The target was the putative nuclease HARBI1 from Clupeocephala.

Target sequence: MCPSGFPNVIGAIDCTHVPIKAPPGPNEGDFVNRKGFHSVNVQMVCDSMFHITNVEAKWPGSVHDSRIFRESHLCTLFERGDFDGILLGDRGYACRQYFMTPFPEPNPGPQTRYNAALARTRARIEMTFGQLKGRFQCLKSLRVAPDRACDIIVACAILHNIATIRKERTPVVGVQPDDDLQPVHLDQPSGRAARDRIVEHHFSI

Starting antibody Fv, numbered sequentially along each chain: VH: QVQLKESGPGLVAPSQSLSITCTVSGFPLRYYRVNWVRQPPGKGLEWLGMIDSNGVAYYNSALKSRLSISKDNSKSQVFLKMNSLHTDDTARYYCARNGPYHLRYWGQGTTLTVSS VL: DIQMTQSPASLSASVGETVTITCRASGNVDYFLAWYQQKQGKSPQLLVYYLSNLADGVPSRFSGSGSGTQYSLKINSLQPEDFGSYYCQHSDFTSYTFGGGTKLEIK

Predicted starting complex, target first:
């Protein structure tokens, strides 16, 4: 049972930056994120048990989360209508029929309750990033080339899942703040309609 | 490979009860909704109900008093029960797995005849 | 509860023709509309979902469109394999409603 109040949540999705050594060559700037350090931008999806169910560890740190999703194999699978459920993301993603995001200016009542429930449920992906980086301290600064960094990130995600299944000690970490001050594209009209329908059916009370 | 297969009694007397089982494979039942749809001979499709991933059932309002949908995730089975059968319940009964707003995968259906 | 009224109930056409099947809803269905094809003796198969998206393997001669309460499935340049029955379907998150169906027959 997902405690989200949302129907059929498949996972919470977000990206996290993994700092890396500045790569040599003309493409070094591609890895500089908006906070000014070199990184790989890594997309992950987690479920209600904090299992990482999807990892995209191949994008330079300058690439926005919404582009990473749009160009991912995961996006292709969802667009084909093969999954029965929804992804929950922050305002940095476009709202889609299968991808619920917060209202930017929610009306009082149902929309505010929707946004609150969304934030509570999305906290699991932020906690998952904290658990991952707390368990694998190397992810706080990888002193390797980007290709090697991506391999290490995937390996750590696998080991995280093994540790989570075995209920090993979980590091105590804070939830990272939501950083969605940069909407880079518009919601789909069909996504807004789906969001409104969820509000109507699940948050009207 | 996603598959759904319906099995049922084939022939039932009026006023008796129907029990049909949908056995699924190729996906974990606990994460997907499953619908029941019937089709009387020579007629259109009629939605009967659905069971969600949490085991909560929803029903066609016209038939709600006679229907019960349940599941067993460990056996990958969904169950349809219908009470107080009439001859006009004669139909082919399908189970189908969702996408969010559509029925992506259908079983081949099983025929129920309600006759004395 | 939204009711779906599908028209025509029966349609005869020749190979190569273009046909349009209409589905009218008792209320606004937005993007929550799908179309199914059912050949005689077979299970329904998804053609269109989310109003206008073609399911995998569906030829581009099929297209879904519409807004408000009126929706259409258009089949360009009919092929022999396109004859059969067609159903529209609307879904709220917790309920599903089918249209009455359209039987497309060879002329």
């Amino acid at each position: 049972m997902c405690p989200s109040g949302f129907p059929n949540v498949i996972g919470a999705i977000d990206c996290t930056h993994v700092p890396i050594k500045a790569p040599p060559g003309p493409n070094e700037g591609d890895f500089v994120n908006r906070k000014g350090f070199h990184s790989v931008n890594v997309q992950m999806v987690c479920d209600s048990m904090f299992h990482i169910t999807n990892v995209e560890a191949k994008w330079p740190g300058s690439v926005h989360d919404s582009r990473i999703f749009r160009e991912s194999h995961l996006c292709t699978l969802f667009e084909r209508g093969d999954f029965d459920g929804i992804l929950l993301g922050d305002r940095g993603y476009a709202c889609r029929q299968y991808f619920m995001t917060p209202f930017p200016e929610p009306n009082p009542g149902p929309q505010t309750r929707y946004n609150a429930a969304l934030a509570r449920t999305r906290a699991r992906i932020e906690m998952t990033f904290g658990q991952l980086k707390g368990r694998f301290q190397c992810l706080k600064s990888l002193r390797v080339a980007p290709d090697r960094a991506c391999d290490i990130i995937v390996a750590c995600a696998i080991l995280h899942n093994i540790a989570t299944i075995r209920k090993e000690r979980t590091p105590v970490v804070g939830v990272q703040p939501d950083d969605d001050l940069q909407p880079v594209h518009l919601d789909q009209p069909s996504g807004r309609a789906a969001r409104d329908r969820i509000v109507e059916h699940h948050f009207s009370i | 490979q996603v598959q759904l297969k319906e099995s049922g009694p084939g022939l039932v007397a009026p006023s008796q009860s129907l029990s049909i089982t949908c056995t699924v494979s190729g996906f974990p039942l606990r994460y997907y909704r499953v619908n029941w749809v019937r089709q009387p001979p020579g007629k259109g499709l009629e939605w009967l109900g659905m069971i969600d991933s949490n085991g909560v059932a929803y029903y066609n309002s016209a038939l709600k008093s006679r229907l019960s949908i349940s599941k067993d995730n460990s056996k990958s089975q969904v169950f349809l029960k219908m009470n107080s059968l009439h001859t006009d319940d004669t139909a082919r009964y399908y189970c189908a797995r969702n996408g969010p707003y559509h029925l992506r995968y259908w079983g081949q259906g099983t025929t129920l005849t309600v006759s004395s | 509860d939204i009711q779906m009224t599908q028209s025509p109930a029966s349609l005869s056409a020749s190979v190569g023709e273009t046909v349009t099947i209409t589905c009218r809803a008792s209320g606004n269905v937005d993007y929550f509309l799908a179309w199914y094809q059912q050949k005689q003796g077979k299970s329904p198969q998804l053609l269109v979902y989310y109003l206008s998206n073609l399911a995998d393997g569906v030829p581009s001669r099929f297209s879904g469109s519409g807004s408000g309460t009126q929706y259409s499935l258009k089949i360009n340049s009919l092929q022999p394999e396109d004859f059969g029955s067609y159903y529209c379907q609307h879904s709220d998150f917790t309920s599903y409603t089918f249209g009455g169906g359209t039987k497309l027959e060879i002329k």

All structures and outcomes below were computed, and no affinity was measured.

The first variant, with histidine in place of VH Asn54 and arginine in place of VL Tyr49, was a far poorer predicted binder than the starting design. Asn54 had rested against target Met1, while Tyr49 had hydrogen-bonded to the backbone of target Glu79 and Arg80. A positive charge beside Arg80 may have been repelled, but no reliable complex was modelled.

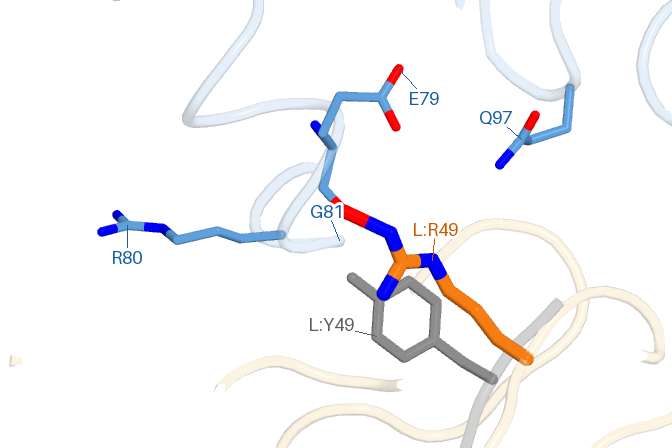
Arginine (orange) in place of VL Tyr49 (gray), with target Glu79, Arg80, Gly81 and Gln97 (blue). The close-ups each come from a single predicted structure, whose polar contacts are dashed; some don't hold up in repeat predictions, and the text doesn't count them.

With tyrosine in place of VL Val29 and alanine in place of VL Ser91, predicted binding was greatly reduced. Both original residues had only grazed target Arg197, and the variant's placement was uncertain, so the contacts did not explain the loss.

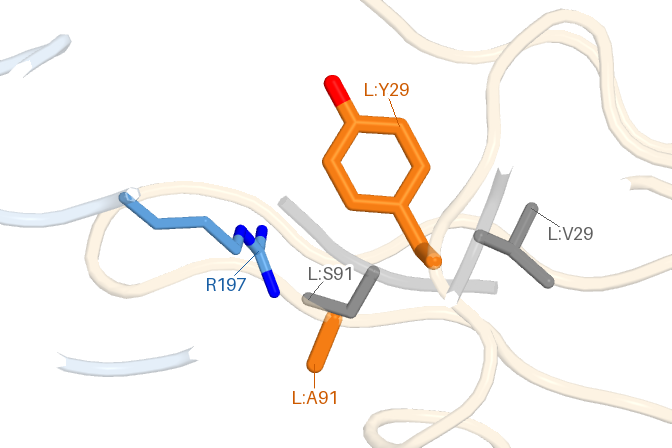
The VL Val29 to tyrosine and Ser91 to alanine substitutions, with target Arg197.

Glutamine in place of VH Ser53, together with alanine in place of VH Gly99, was computed to be favorable. Gln53 kept the hydrogen bond to target Asn8 and added one to the Asp84 backbone, plausibly through its longer reach. Ala99 touched the target only lightly. VH Tyr32 and Asn98 gained hydrogen bonds to target Asp82 and Asp84, respectively, while VL Tyr49 lost its bond to target Arg80. This variant became the running best.

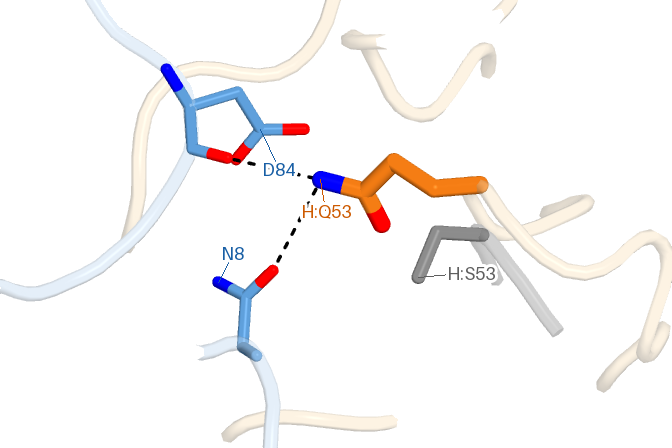
Glutamine in place of VH Ser53, with target Asn8 and Asp84.

The predicted effect of aspartate in place of VH Arg97 and phenylalanine in place of VL Tyr50 was strongly negative. Arg97 had lain near target Gly81 and Asp82, and Tyr50 against target Gln97. No dependable pose emerged, although an acid near Asp82 could have been repelled.

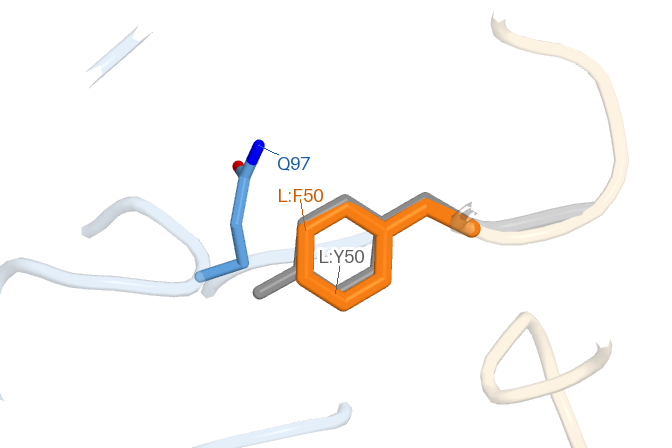
Phenylalanine in place of VL Tyr50, overlaid on the earlier pose, with target Gln97.

A variant with serine in place of VH Asp52 and arginine in place of VL Asn53 was less likely to bind, by the model. VH position 52 had no consistent contact before or after. Where Asn53 had brushed target Gln97, arginine formed a salt bridge and a hydrogen bond with target Glu79, and VL Asp30 gained a salt bridge to target Arg197. These gains left the decline unexplained.

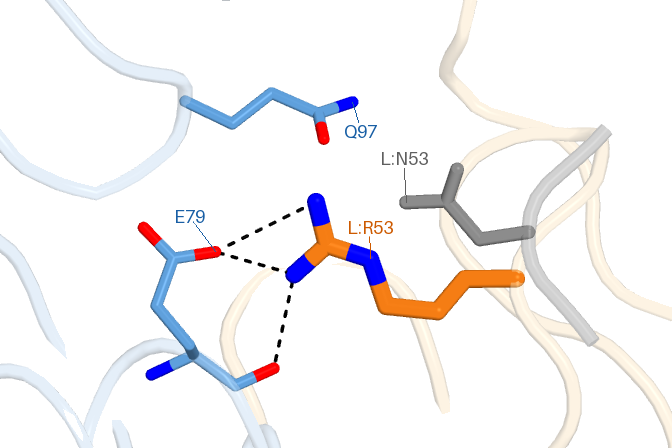
Arginine in place of VL Asn53, with target Glu79 and Gln97.

Valine in place of VH Arg33 and arginine in place of VL Asp92 were together computed to be highly unfavorable, and the complex was poorly defined. Valine could not reproduce the salt bridge from Arg33 to target Asp84, and the new arginine put a positive charge near target Arg197. Either could have contributed.

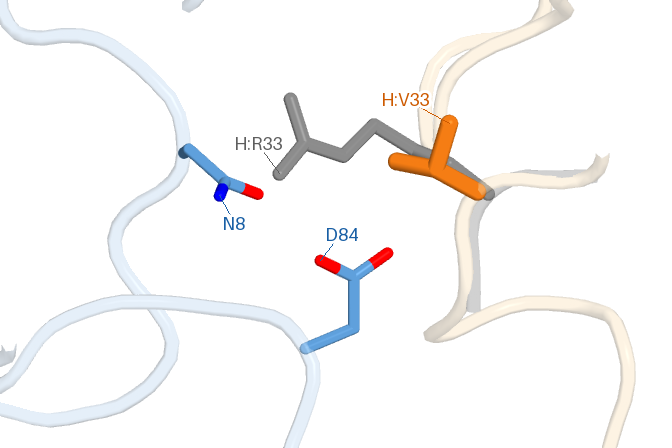
Valine in place of VH Arg33, overlaid on the earlier pose, with target Asn8 and Asp84.

Predicted binding was sharply reduced with isoleucine in place of VH Tyr31 and aspartate in place of VL Tyr31. The VH tyrosine had scarcely reached target Asp84, whereas the VL ring had covered target Pro189, Ser190 and Ala193. A small, charged side chain probably suited that patch poorly, though the new pose was unreliable.

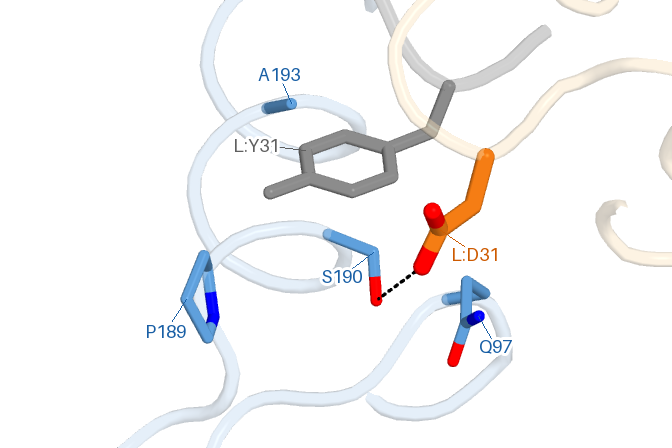
Aspartate in place of VL Tyr31, with target Gln97, Pro189, Ser190 and Ala193.

Tryptophan in place of VH Tyr32, paired with serine in place of VL Phe93, gave a much poorer predicted binder. Tyr32 had bonded to the target Asp82 backbone and lain against Phe83 and Asp84, where tryptophan may have been too bulky. Serine lacked the ring that had contacted target Pro7 and Ile198. The model found no clear placement.

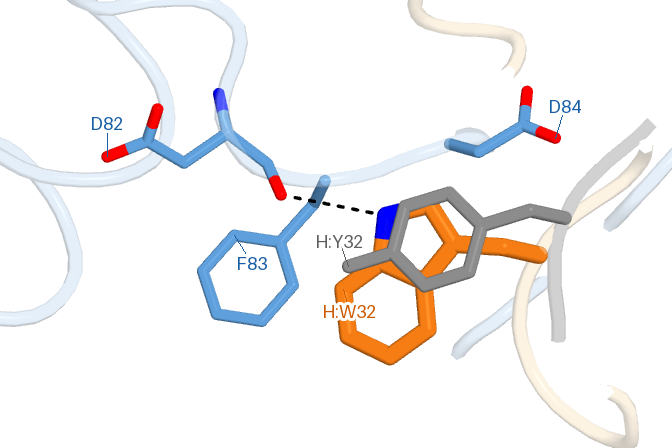
Tryptophan in place of VH Tyr32, with target Asp82, Phe83 and Asp84.

With serine in place of both VH Arg33 and VL Tyr31, the Fv was far less likely to bind, by the model. The pose was again uncertain. Short polar side chains could presumably replace neither the charge pairing with target Asp84 nor the ring over target Pro189.

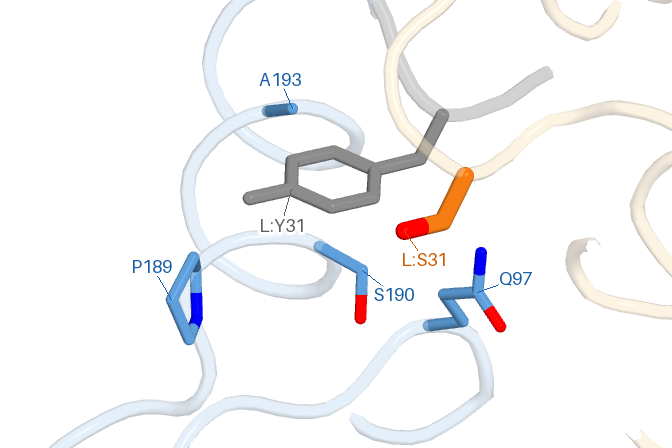
Serine in place of VL Tyr31, with target Gln97, Pro189, Ser190 and Ala193.

Aspartate in place of VH Tyr32 and leucine in place of VL Tyr49 had a large negative predicted effect, and no credible complex was obtained. Aspartate exchanged a ring for a negative charge near target Asp82 and Asp84, a likely mismatch. Leucine had no hydroxyl to bond to the target Glu79 backbone.

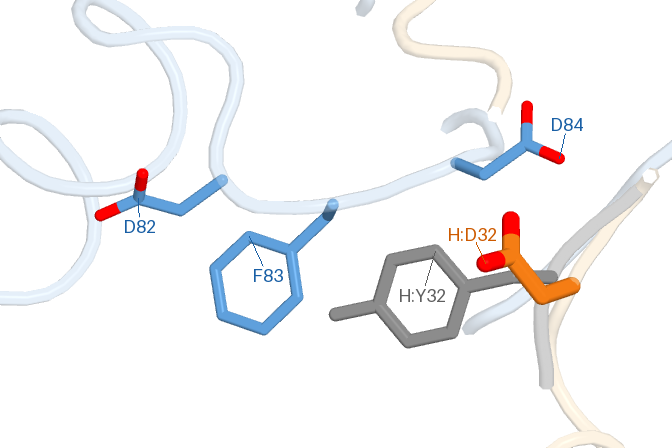
Aspartate in place of VH Tyr32, overlaid on the earlier pose, with target Asp82, Phe83 and Asp84.

Predicted binding was essentially unchanged with leucine in place of VH Tyr31 and phenylalanine in place of VL Tyr31. Leucine stayed at the fringe of target Asp84, and phenylalanine preserved the packing against target Pro189, Ser190 and Ala193, suggesting that the ring mattered more than its hydroxyl. Neither substitution was carried forward.

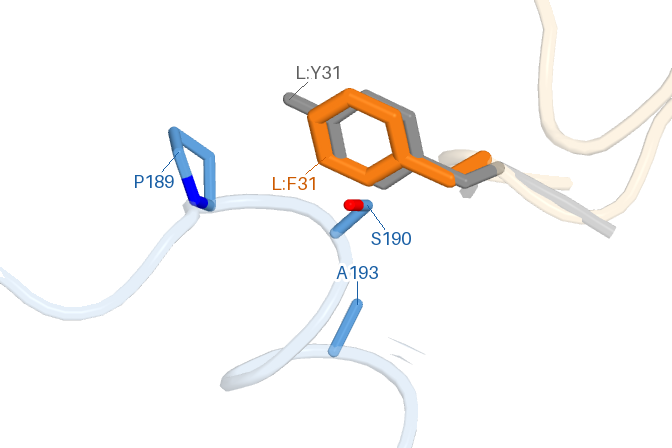
Phenylalanine in place of VL Tyr31, with target Pro189, Ser190 and Ala193.

The combination of phenylalanine in place of VL Tyr49 and arginine in place of VL Phe93 was computed to be very unfavorable. Phe49 lay against target Arg80 and Gly81 but lost the hydrogen bond to Glu79. Arg93 still met target Pro7 but no longer Ile198, a hydrophobic residue probably better served by a ring. VH Tyr32 and Asn98 also lost their bonds to target Asp82 and Asp84.

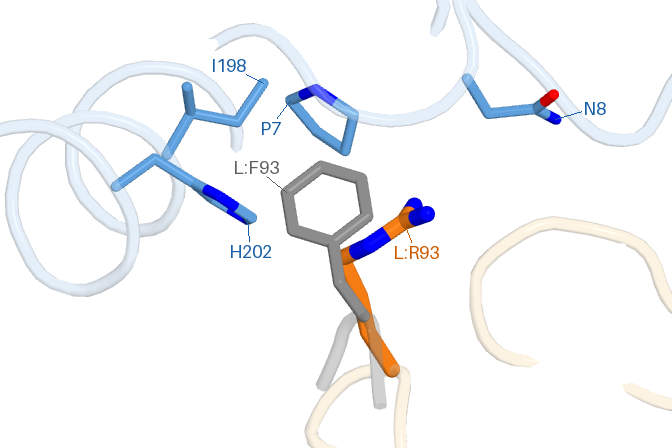
Arginine in place of VL Phe93, with target Pro7, Asn8, Ile198 and His202.

With phenylalanine in place of VH Tyr32 and asparagine in place of VH Pro100, predicted binding was improved. Phe32 gave up the hydrogen bond to target Asp82 but packed along Asp82, Phe83 and Asp84. Pro100 had only skimmed the target, whereas Asn100 bonded through its backbone to target Asp84 and also to the Gly85 backbone. Proline lacks a backbone NH, so supplying one may have helped. VH Arg97 gained a bond to target Gly81, while VH Asn98 lost its bond to target Asp84. Both substitutions joined the running best.

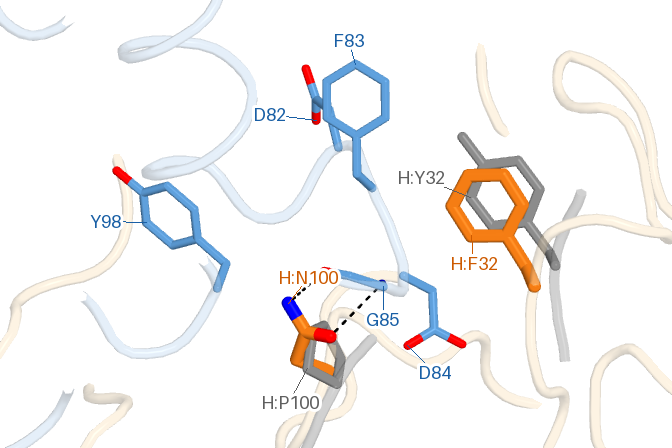
The VH Tyr32 to phenylalanine and Pro100 to asparagine substitutions, with target Asp82, Phe83, Asp84, Gly85 and Tyr98.

Phenylalanine in place of VH Tyr31 and arginine in place of VL Tyr50 produced a better predicted binder. Phe31 remained peripheral, near target Asn8 and Asp84. Arg50 retained the tyrosine's contact with target Gln97, reached Ser190 and formed a salt bridge with Glu79, a plausible but not isolated source of the gain. VH Tyr101 also settled against target Gln97, and VH Arg104 bonded to the target Glu79 backbone. This became the running best.

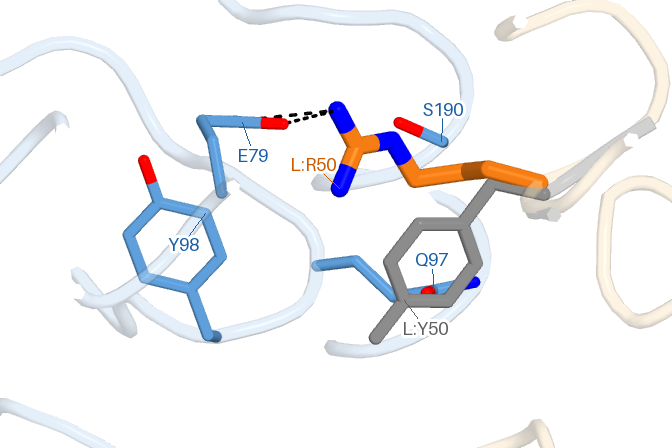
Arginine in place of VL Tyr50, with target Glu79, Gln97, Tyr98 and Ser190.

The predicted effect was strongly negative for tyrosine in place of VH Arg97 with asparagine in place of VL Tyr31. Tyr97 bonded to the backbone of target Asp82 and Asp84 instead of Gly81, and VH Phe32 lost its packing against target Asp82 and Phe83. Asn31 no longer covered target Pro189 and Ser190 or bonded to Gln97, consistent with a preference for a ring there.

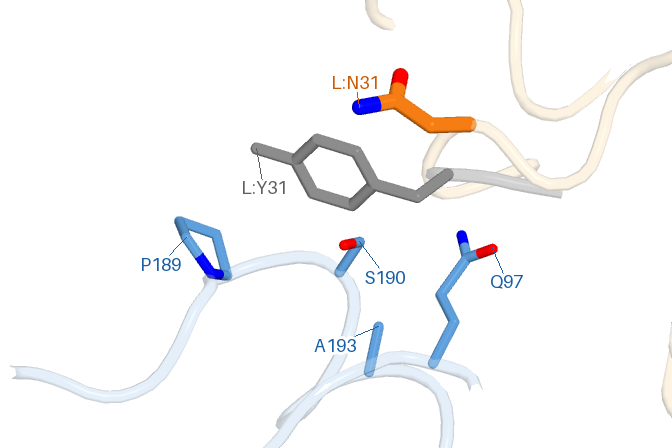
Asparagine in place of VL Tyr31, with target Gln97, Pro189, Ser190 and Ala193.

Lysine in place of VH Tyr101 and glutamate in place of VL Asp56 made the Fv much less likely to bind, by the model. Tyr101 had rested on target Gln97, while Asp56 had only brushed target Arg80. Loss of the flat ring may have mattered, but the pose was too uncertain to tell.

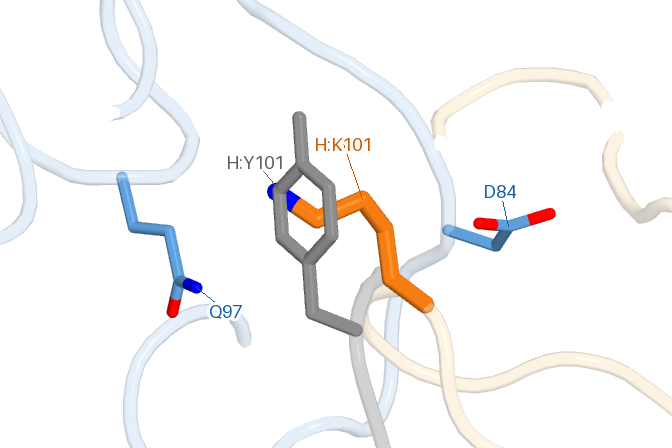
Lysine in place of VH Tyr101, with target Asp84 and Gln97.

With methionine in place of VL Phe32 and leucine in place of VL Asp56, predicted binding was greatly reduced. Phe32 had spanned target Gln97, Ala193, Ala194 and Arg197, whereas the narrower methionine kept only Ala194 and Arg197. Leu56 made no lasting contact, and VH Arg104 lost its bond to target Glu79. A new salt bridge between VL Asp30 and target Arg197 apparently did not compensate.

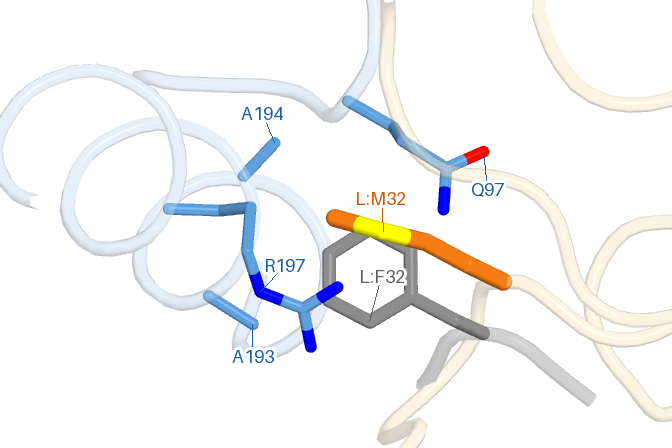
Methionine in place of VL Phe32, with target Gln97, Ala193, Ala194 and Arg197.

The best design overall carried VH Phe31, Phe32, Gln53, Ala99 and Asn100, and VL Arg50. It was a far better predicted binder than the start, with a confidently modelled interface.

Final sequences: VH: QVQLKESGPGLVAPSQSLSITCTVSGFPLRFFRVNWVRQPPGKGLEWLGMIDQNGVAYYNSALKSRLSISKDNSKSQVFLKMNSLHTDDTARYYCARNANYHLRYWGQGTTLTVSS VL: DIQMTQSPASLSASVGETVTITCRASGNVDYFLAWYQQKQGKSPQLLVYRLSNLADGVPSRFSGSGSGTQYSLKINSLQPEDFGSYYCQHSDFTSYTFGGGTKLEIK

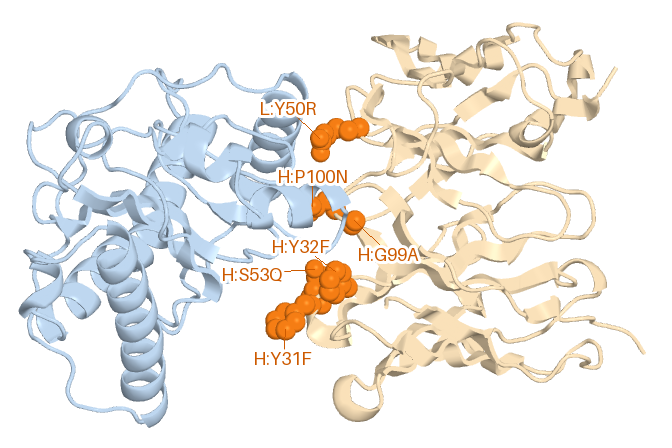
The final complex, with the target pale blue, the Fv pale orange and the substituted side chains as orange spheres.

Because substitutions came in pairs, the preferences of single positions remained inferences. Along the acidic target stretch from Glu79 to Gly85, the predictions favored positive charges and hydrogen-bond donors. VH Arg33, Gln53 and Asn100 converged on target Asp84, VL Tyr49 and Arg50 and VH Arg104 engaged target Glu79, and VH Arg97 bonded to target Gly81, with VH Phe32 packed alongside.

Elsewhere they favored aromatic rings: VH Tyr101 on target Gln97, tyrosine or phenylalanine at VL position 31 over target Pro189 and Ser190, VL Phe32 against target Ala193 to Arg197, and VL Phe93 at target Pro7 and Ile198. The acidic VL Asp92 paired with target Arg197. The predictions argued against small or non-aromatic replacements for these rings, new acids near target Asp82 and Asp84, and removal of VH Arg33, VH Arg97 or the VL Tyr49 hydroxyl. An added salt bridge did not by itself guarantee better predicted binding.